# Side-chain replacements in a minibinder against an asparagus Bet v I family protein

An arginine, with its long aliphatic stem and charged tip, sits on a helix beside a cluster of hydrophobic residues in the target, a Bet v I/Major latex protein domain-containing protein from Asparagus officinalis.

Target sequence: MKGNVSQDVDMEATADEAWGVFGTLRVVELICKVLSGAVSRAEVDGDGGVGTVISFVFASAFKEKIVALDNEKRIKEVEVIQGGLLDLGFKSHRVRFEIMEKNQSHSIIKSTIEYEIDDEHAEKASVVDDNNIGRLATLVEGVAKCHLEEKANAVKC

Starting 65-residue binder: MRFKRLFLESGLSKEFGLLKEFVKSINDKEEEILDEIYEEARSEGKSEEEAIKIAASKFPFIFIF

Backbone model:
């Protein structure tokens, strides 16, 4: 079976500024700060464009690949190629980020989890649908907050 | 036996801010999955701490960016 689920996060930044975080390798740097303790570093193979592979360093390997990047529409798709939901019997796991303007000072970050799982394991889909979209939204909020805090500190200098 | 308690009582949870909150939020079905991952790692000879890390890293707390 296939599934998808989405959640929106408001960020106090223009769509272009939000895209400068979520559409570039800047997000990788910030996620390591948000998850410090659990993730000590990330290994990046690529320049942040399509085909870039990001490996998060942990007890077991988690690798993801940027499979689509549209700078005009501010849409990025990333596919898990090792670890995560694939270790739970999922056949595929992708996330799509879409950055939309809300007003002059705010943007919306829409996160969508798309997955495919064999019908014999379909009961595990509730792990994604019920809870993980909310946790992804919390991580997105954390990245946005970390960016804005760093921006505020740099201005004070 | 229950993963939530094992993680929160371990030294690991002291270092894991946001991940700690995610573990606190797991429901019974999610905890059953994590318990199975933990017990399999222990049966393979992994230490308690290592098994906790393995289970936490396989559960989809850490997302794609």

All structures and outcomes here were computed by prediction, and none was measured. Each mutant was compared with the parent sequence, the best design up to that point. Replaced residues always belong to the binder, and the residues they touch to the target.

1. The first mutant changed asparagine 27 to histidine, lysine 29 to leucine, phenylalanine 61 to aspartate and isoleucine 64 to lysine. Only Ile64, in the binder's tail, had been well packed, against strand residues including Val78 and Val95. The mutant came out far behind in the prediction, with no reliable placement. Two new charges near a hydrophobic surface were probably costly.

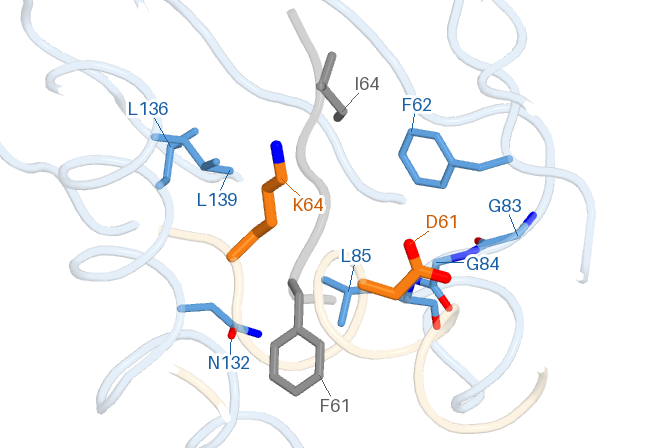
Isoleucine 64 to lysine and phenylalanine 61 to aspartate on the parent's pose, old side chains gray and new orange, with target Phe62, Leu85 and Leu136 in blue. In every panel, a dashed line is a polar contact in that particular model; the discussion ignores those that don't recur across predictions.

2. Phenylalanine 22 went to tyrosine, lysine 58 to methionine and phenylalanine 61 to methionine. In binder helix 3, Phe22 had rested on Arg135 and Thr138, while the others made little contact. The prediction put this mutant behind. Tyr22 added hydrogen bonds to the target backbone and Met61 reached Phe58 and Phe62, gains that do not explain the result.

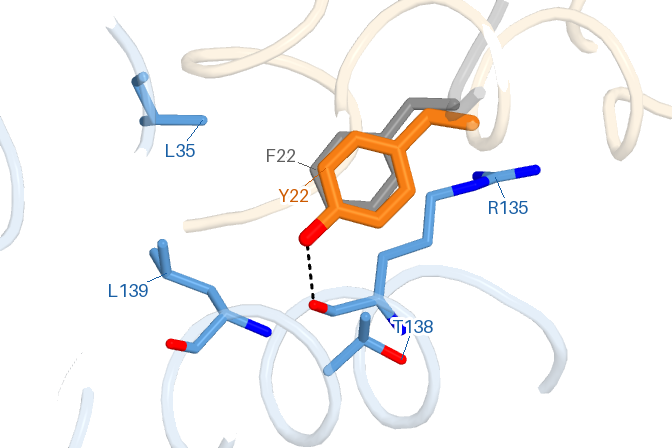
Phenylalanine 22 to tyrosine, with target Arg135, Thr138 and Leu139.

3. Next came glutamate 30 to glycine, isoleucine 33 to tryptophan and serine 57 to threonine. Glu30 had formed a salt bridge with Arg135, Ile33 had touched Leu88, and Ser57 had hydrogen-bonded to Ser60. This mutant came out behind, its pose uncertain. Glycine cannot form that bridge and may also have loosened binder helix 4.

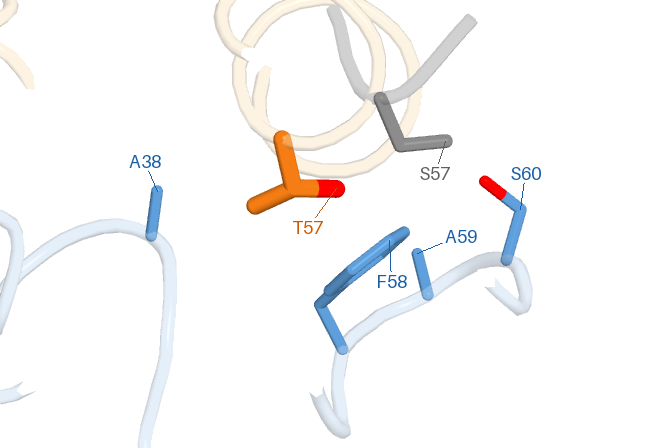
Serine 57 to threonine, with target Phe58, Ala59 and Ser60.

4. The replacements were phenylalanine 16 to tryptophan, lysine 58 to tyrosine, phenylalanine 59 to lysine and phenylalanine 61 to tyrosine. Phe16 had covered Gly37 and Ala38, and Phe59 had met Val127. The mutant fell behind and could not be placed reliably. Lysine was perhaps a poor partner for that valine.

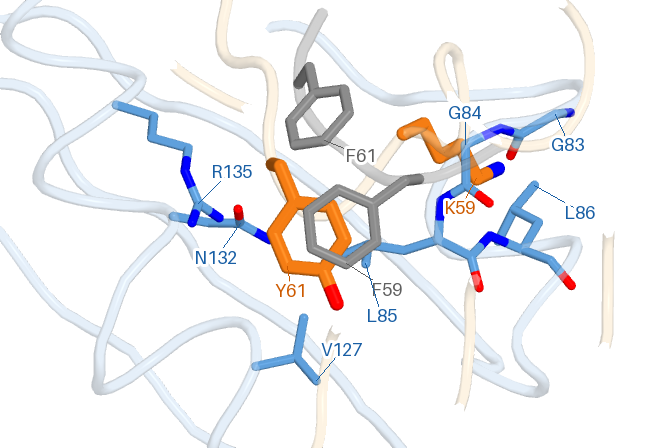
Phenylalanine 59 to lysine and phenylalanine 61 to tyrosine on the parent's pose, with target Leu85 and Val127.

5. This mutant combined phenylalanine 22 to leucine, glutamate 30 to lysine and phenylalanine 63 to tyrosine, at three positions contacting Arg135. It came out behind in the prediction. Lys30 paired with Asp129 but brought a positive charge near Arg135, and Tyr63 gave up packing against Leu136 and Leu139. Either could have hurt.

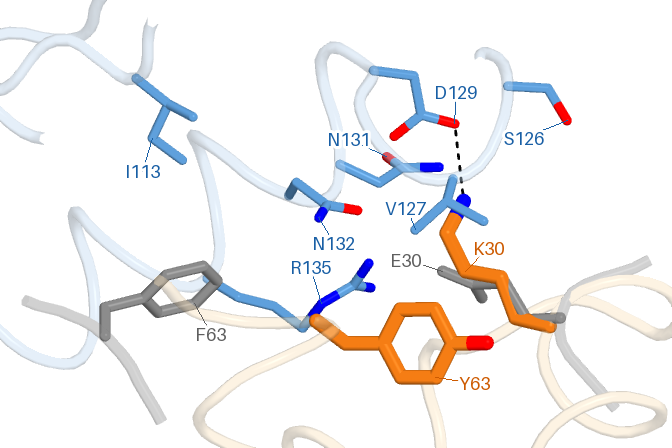
Glutamate 30 to lysine and phenylalanine 63 to tyrosine, with target Val127, Asp129 and Arg135.

6. Glutamate 30 to tyrosine, isoleucine 33 to glutamine and serine 57 to valine altered the partners of target Arg135, Leu88 and Ser60. The result was far behind, with no dependable pose. Losing both the carboxylate and the serine hydroxyl plausibly removed two polar anchors.

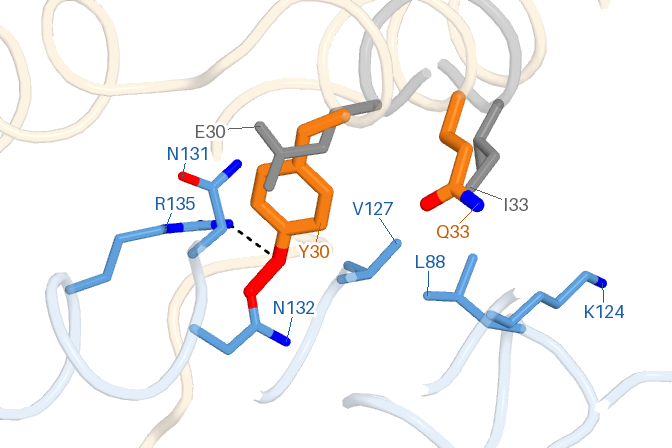
Glutamate 30 to tyrosine and isoleucine 33 to glutamine, with target Leu88 and Arg135.

7. Leucine 18 went to tryptophan, isoleucine 62 to valine and phenylalanine 63 to tyrosine. Leu18 and Phe63 had shared target Leu139, while Ile62 only grazed Phe62. The prediction left this mutant far behind and its position unresolved. A bulky indole or an added hydroxyl may have fitted poorly among the target's leucines.

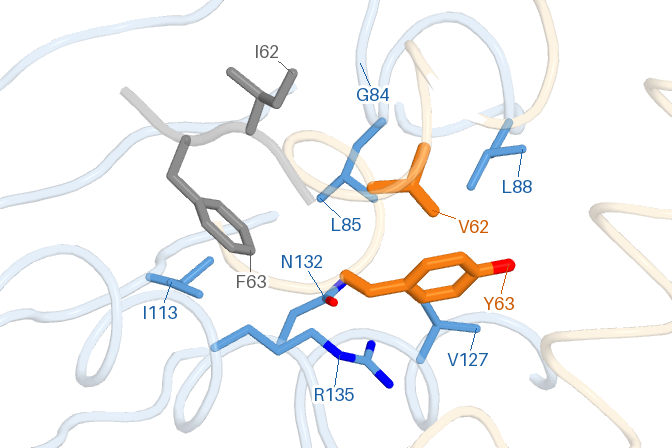
Phenylalanine 63 to tyrosine and isoleucine 62 to valine on the parent's pose, with target Leu85 and Asn132.

8. Near the binder's C terminus, proline 60 went to aspartate, phenylalanine 63 to lysine and phenylalanine 65 to methionine. Phe63 had lain against Leu136, and Phe65 among Ile31, Phe97, Leu139 and their neighbours. This mutant came out far behind, without a trustworthy pose. Burying new charges was a likely penalty.

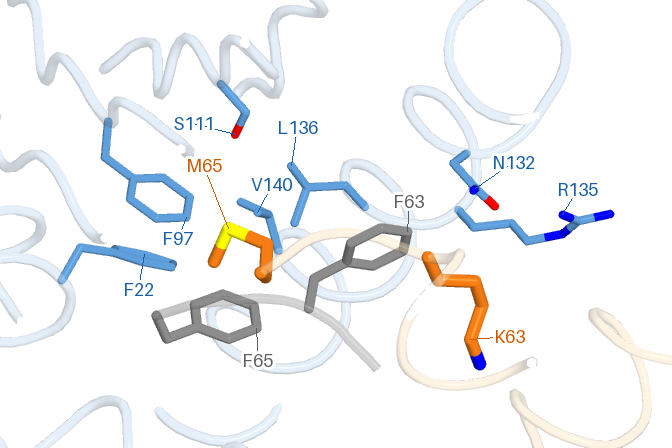
Phenylalanine 65 to methionine and phenylalanine 63 to lysine on the parent's pose, with target Phe97 and Leu136.

9. Glutamate 30 to asparagine accompanied isoleucine 64 to phenylalanine and phenylalanine 65 to methionine. The originals had engaged Arg135, Val95 and Phe97, respectively. The mutant finished behind, its placement doubtful. Neutralizing the glutamate or reshaping the tail could each have been responsible.

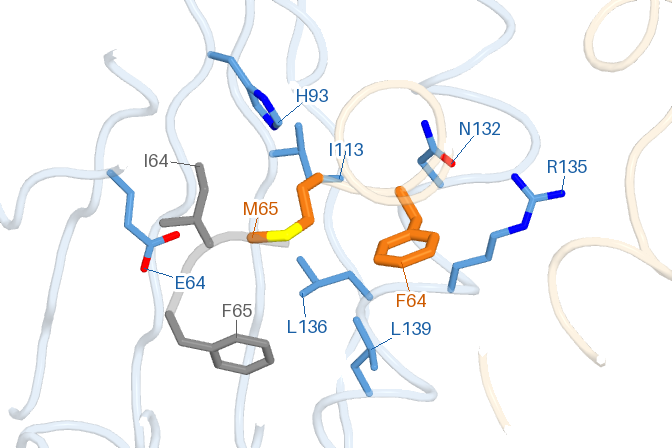
Phenylalanine 65 to methionine and isoleucine 64 to phenylalanine on the parent's pose, with target His93 and Leu139.

10. The next set was leucine 19 to phenylalanine, glutamate 30 to aspartate, lysine 58 to histidine and phenylalanine 59 to histidine. Leu19 had touched Ala38, Glu30 had bridged to Arg135, and Phe59 had met Val127. It came out far behind, with no settled pose. Aspartate kept the charge but may have lacked the reach.

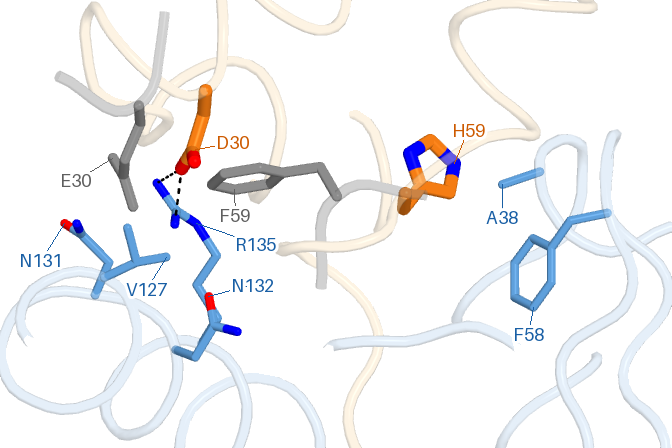
Glutamate 30 to aspartate and phenylalanine 59 to histidine, with target Val127 and Arg135.

11. Glutamate 15 went to methionine, lysine 29 to glutamate, glutamate 30 to lysine and proline 60 to arginine. Only Glu30 had made substantial contact, with Asn131 and Arg135. The mutant landed far behind in the prediction. Its pose was unreliable, but the new positive charges might have repelled target Arg135.

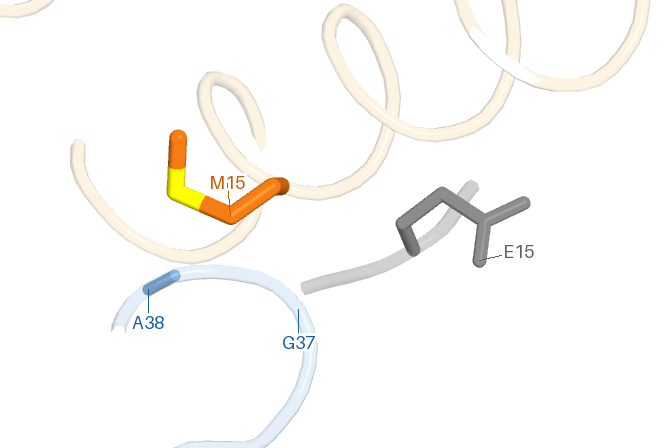
Glutamate 15 to methionine on the parent's pose, with target Gly37 and Ala38.

12. This mutant carried leucine 18 to methionine, serine 25 to threonine and glutamate 30 to leucine. Leu18 had contacted Leu35 and Leu139, while Ser25 and Glu30 both held Arg135. It came out behind and lacked a clear placement, possibly because the arginine's polar partners were disturbed.

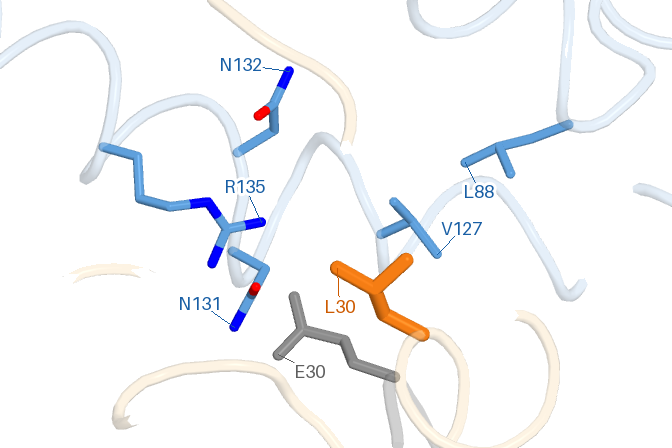
Glutamate 30 to leucine, with target Asn131 and Arg135.

13. Phenylalanine 22 went to isoleucine, lysine 29 to arginine, glutamate 30 to alanine and phenylalanine 63 to isoleucine. All but Lys29 had surrounded target Arg135. The prediction placed the mutant behind, with uncertain geometry. Smaller side chains probably left the arginine less covered and its charge unpaired.

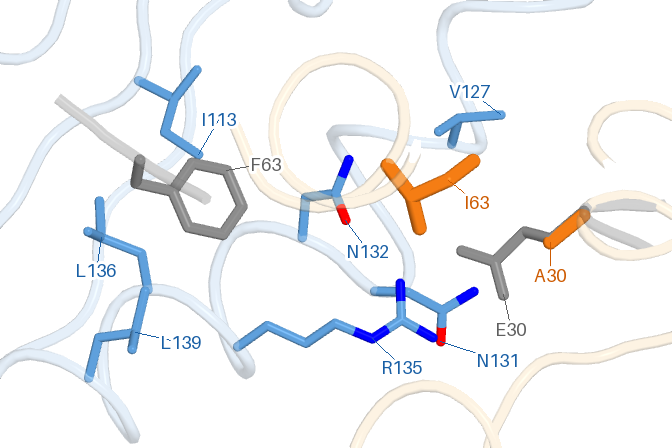
Phenylalanine 63 to isoleucine and glutamate 30 to alanine on the parent's pose, with target Arg135 and Leu136.

14. Still on the starting sequence, lysine 53 went to leucine, isoleucine 62 to threonine and phenylalanine 65 to proline. The first two had only brushed the target, whereas Phe65 had packed extensively around Ile31 and Phe97. The mutant came out ahead and became the parent sequence. Leu53 met Phe58, Thr62 touched Leu85 and hydrogen-bonded to Asn132, and Pro65 sat against Ile31, Val95 and Phe97. The added contacts from binder helix 5 may have outweighed the loss of the aromatic ring.

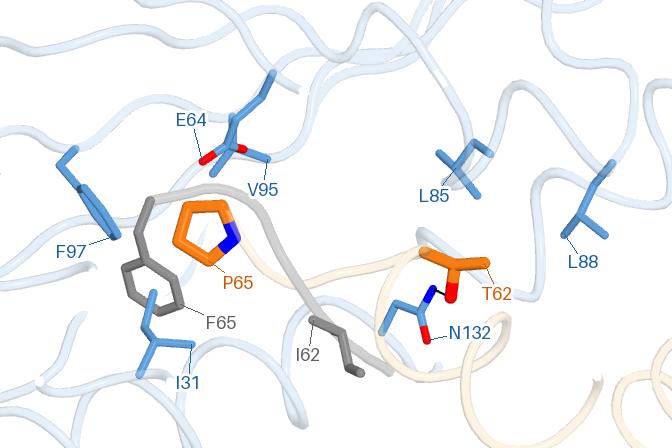
Phenylalanine 65 to proline and isoleucine 62 to threonine, with target Ile31, Phe97 and Asn132.

15. Phenylalanine 22 went to methionine, isoleucine 54 to glutamate and phenylalanine 61 to glutamine. In this parent, Ile54 had touched Ala59, and Phe61 had lain against Phe56, Ala61 and Phe62. The prediction put the mutant ahead, and all three replacements were kept. Met22 preserved the packing against Arg135 and Thr138, while Glu54 made no lasting contact. Gln61 lay against Phe58 and Phe62 and hydrogen-bonded to Ser60 and the Gly84 backbone, suggesting that an amide suited these target loops.

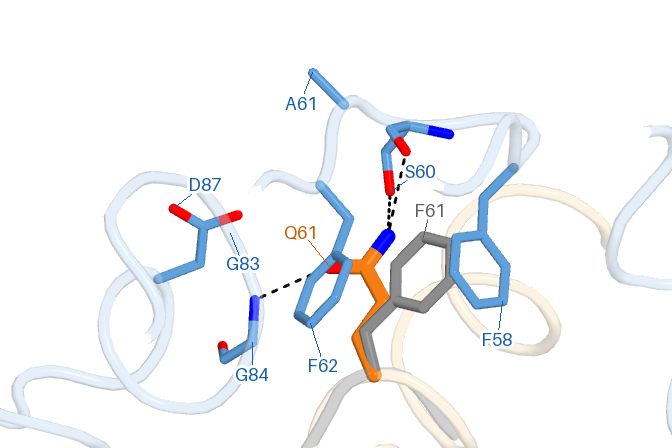
Phenylalanine 61 to glutamine, with target Ser60, Phe62 and Gly84.

16. Glutamate 15 to serine and proline 65 to leucine joined two reversions, methionine 22 to phenylalanine and glutamine 61 to phenylalanine. Gln61 had linked two target loops, and Pro65 had nestled against Val95 and Phe97. This mutant came out far behind. The binder shifted, with Phe61 moving to Arg135 and Leu65 reaching Val27 and Val143. Losing the loop hydrogen bonds probably contributed.

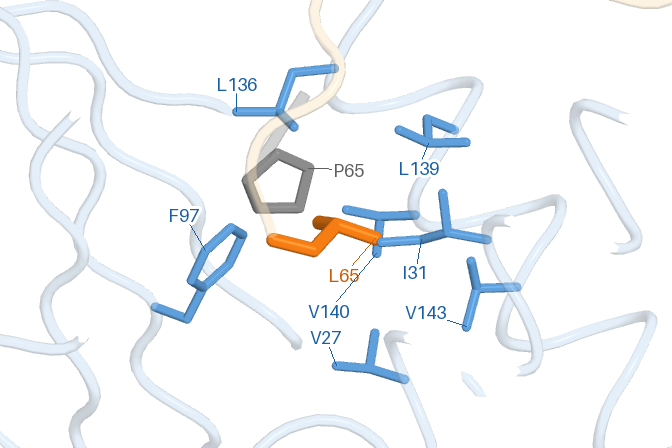
Proline 65 to leucine, with target Val27, Phe97 and Val143.

17. Glutamate 21 to lysine, glutamate 48 to lysine and glutamate 54 to isoleucine changed residues without persistent target contacts. The mutant fell behind in the prediction. Binder Ser57 lost its hydrogen bonds to the backbone of Ala59 and Ser60, and Lys58 its packing against Asp87. The rise in positive charge may have acted indirectly.

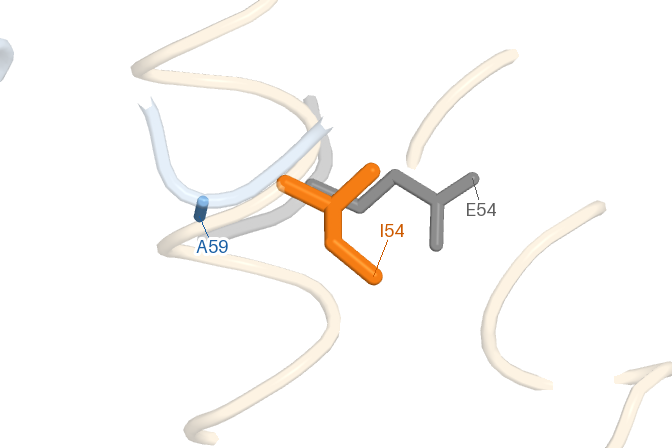
Glutamate 54 to isoleucine, with target Ala59.

18. Leucine 19 went to valine, glutamate 40 to asparagine, alanine 55 to glycine and isoleucine 64 to leucine. Only Ile64 had been firmly engaged, by now with Ile31, Phe56, Phe58 and Phe62. The mutant came out ahead and was retained. Leu64 kept the three aromatic contacts, while binder Glu36 gained a salt bridge to Lys124 and Pro65 reached Leu139. A subtle reseating may explain the gain, though no single replacement can be credited.

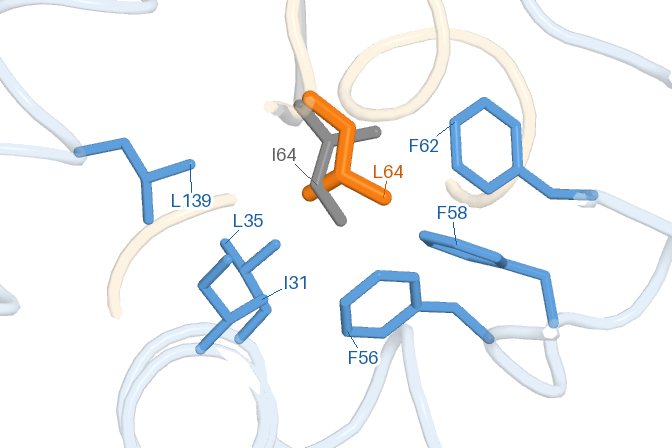
Isoleucine 64 to leucine, with target Phe56, Phe58 and Phe62.

Mutant 18 was the best overall, combining the replacements of mutants 14, 15 and 18. It came out far ahead of the start in the prediction, with a confidently modelled interface.

Final sequence: MRFKRLFLESGLSKEFGLVKEMVKSINDKEEEILDEIYENARSEGKSEEEAILEGASKFPQTFLP

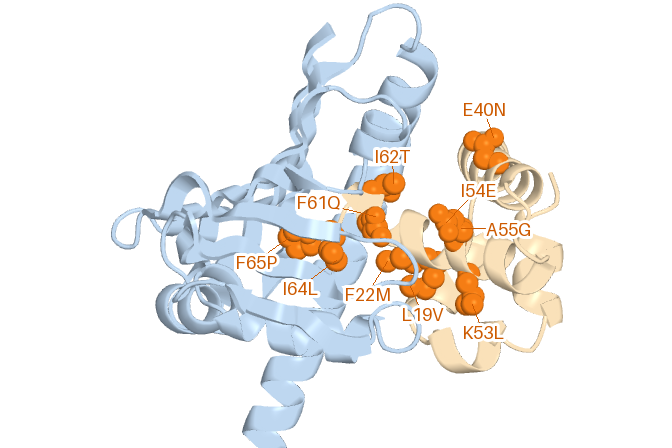
The final complex, with the target pale blue, the binder pale orange and side chains that differ from the start as orange spheres.

The predictions favored a binder that surrounded target Arg135, with glutamate at 30 for the salt bridge, serine at 25 for hydrogen bonds, and hydrophobic side chains at 22, 59 and 63. They also favored neutral polar residues in helix 5: Ser57 and Gln61 for the target loop around Ser60, and Thr62 for Asn132. The favored tail was nonpolar, with Leu64 against the target's phenylalanines and Pro65 against Ile31, Val95 and Phe97. Binder Glu36 and Lys58 added salt bridges to Lys124 and Asp87.

The predictions disfavored every mutant that replaced binder Glu30 or Phe63, even conservatively, or put a charge at 59, 60, 61, 63 or 64. Because the replacements always came in groups, these preferences for individual positions remain inferences.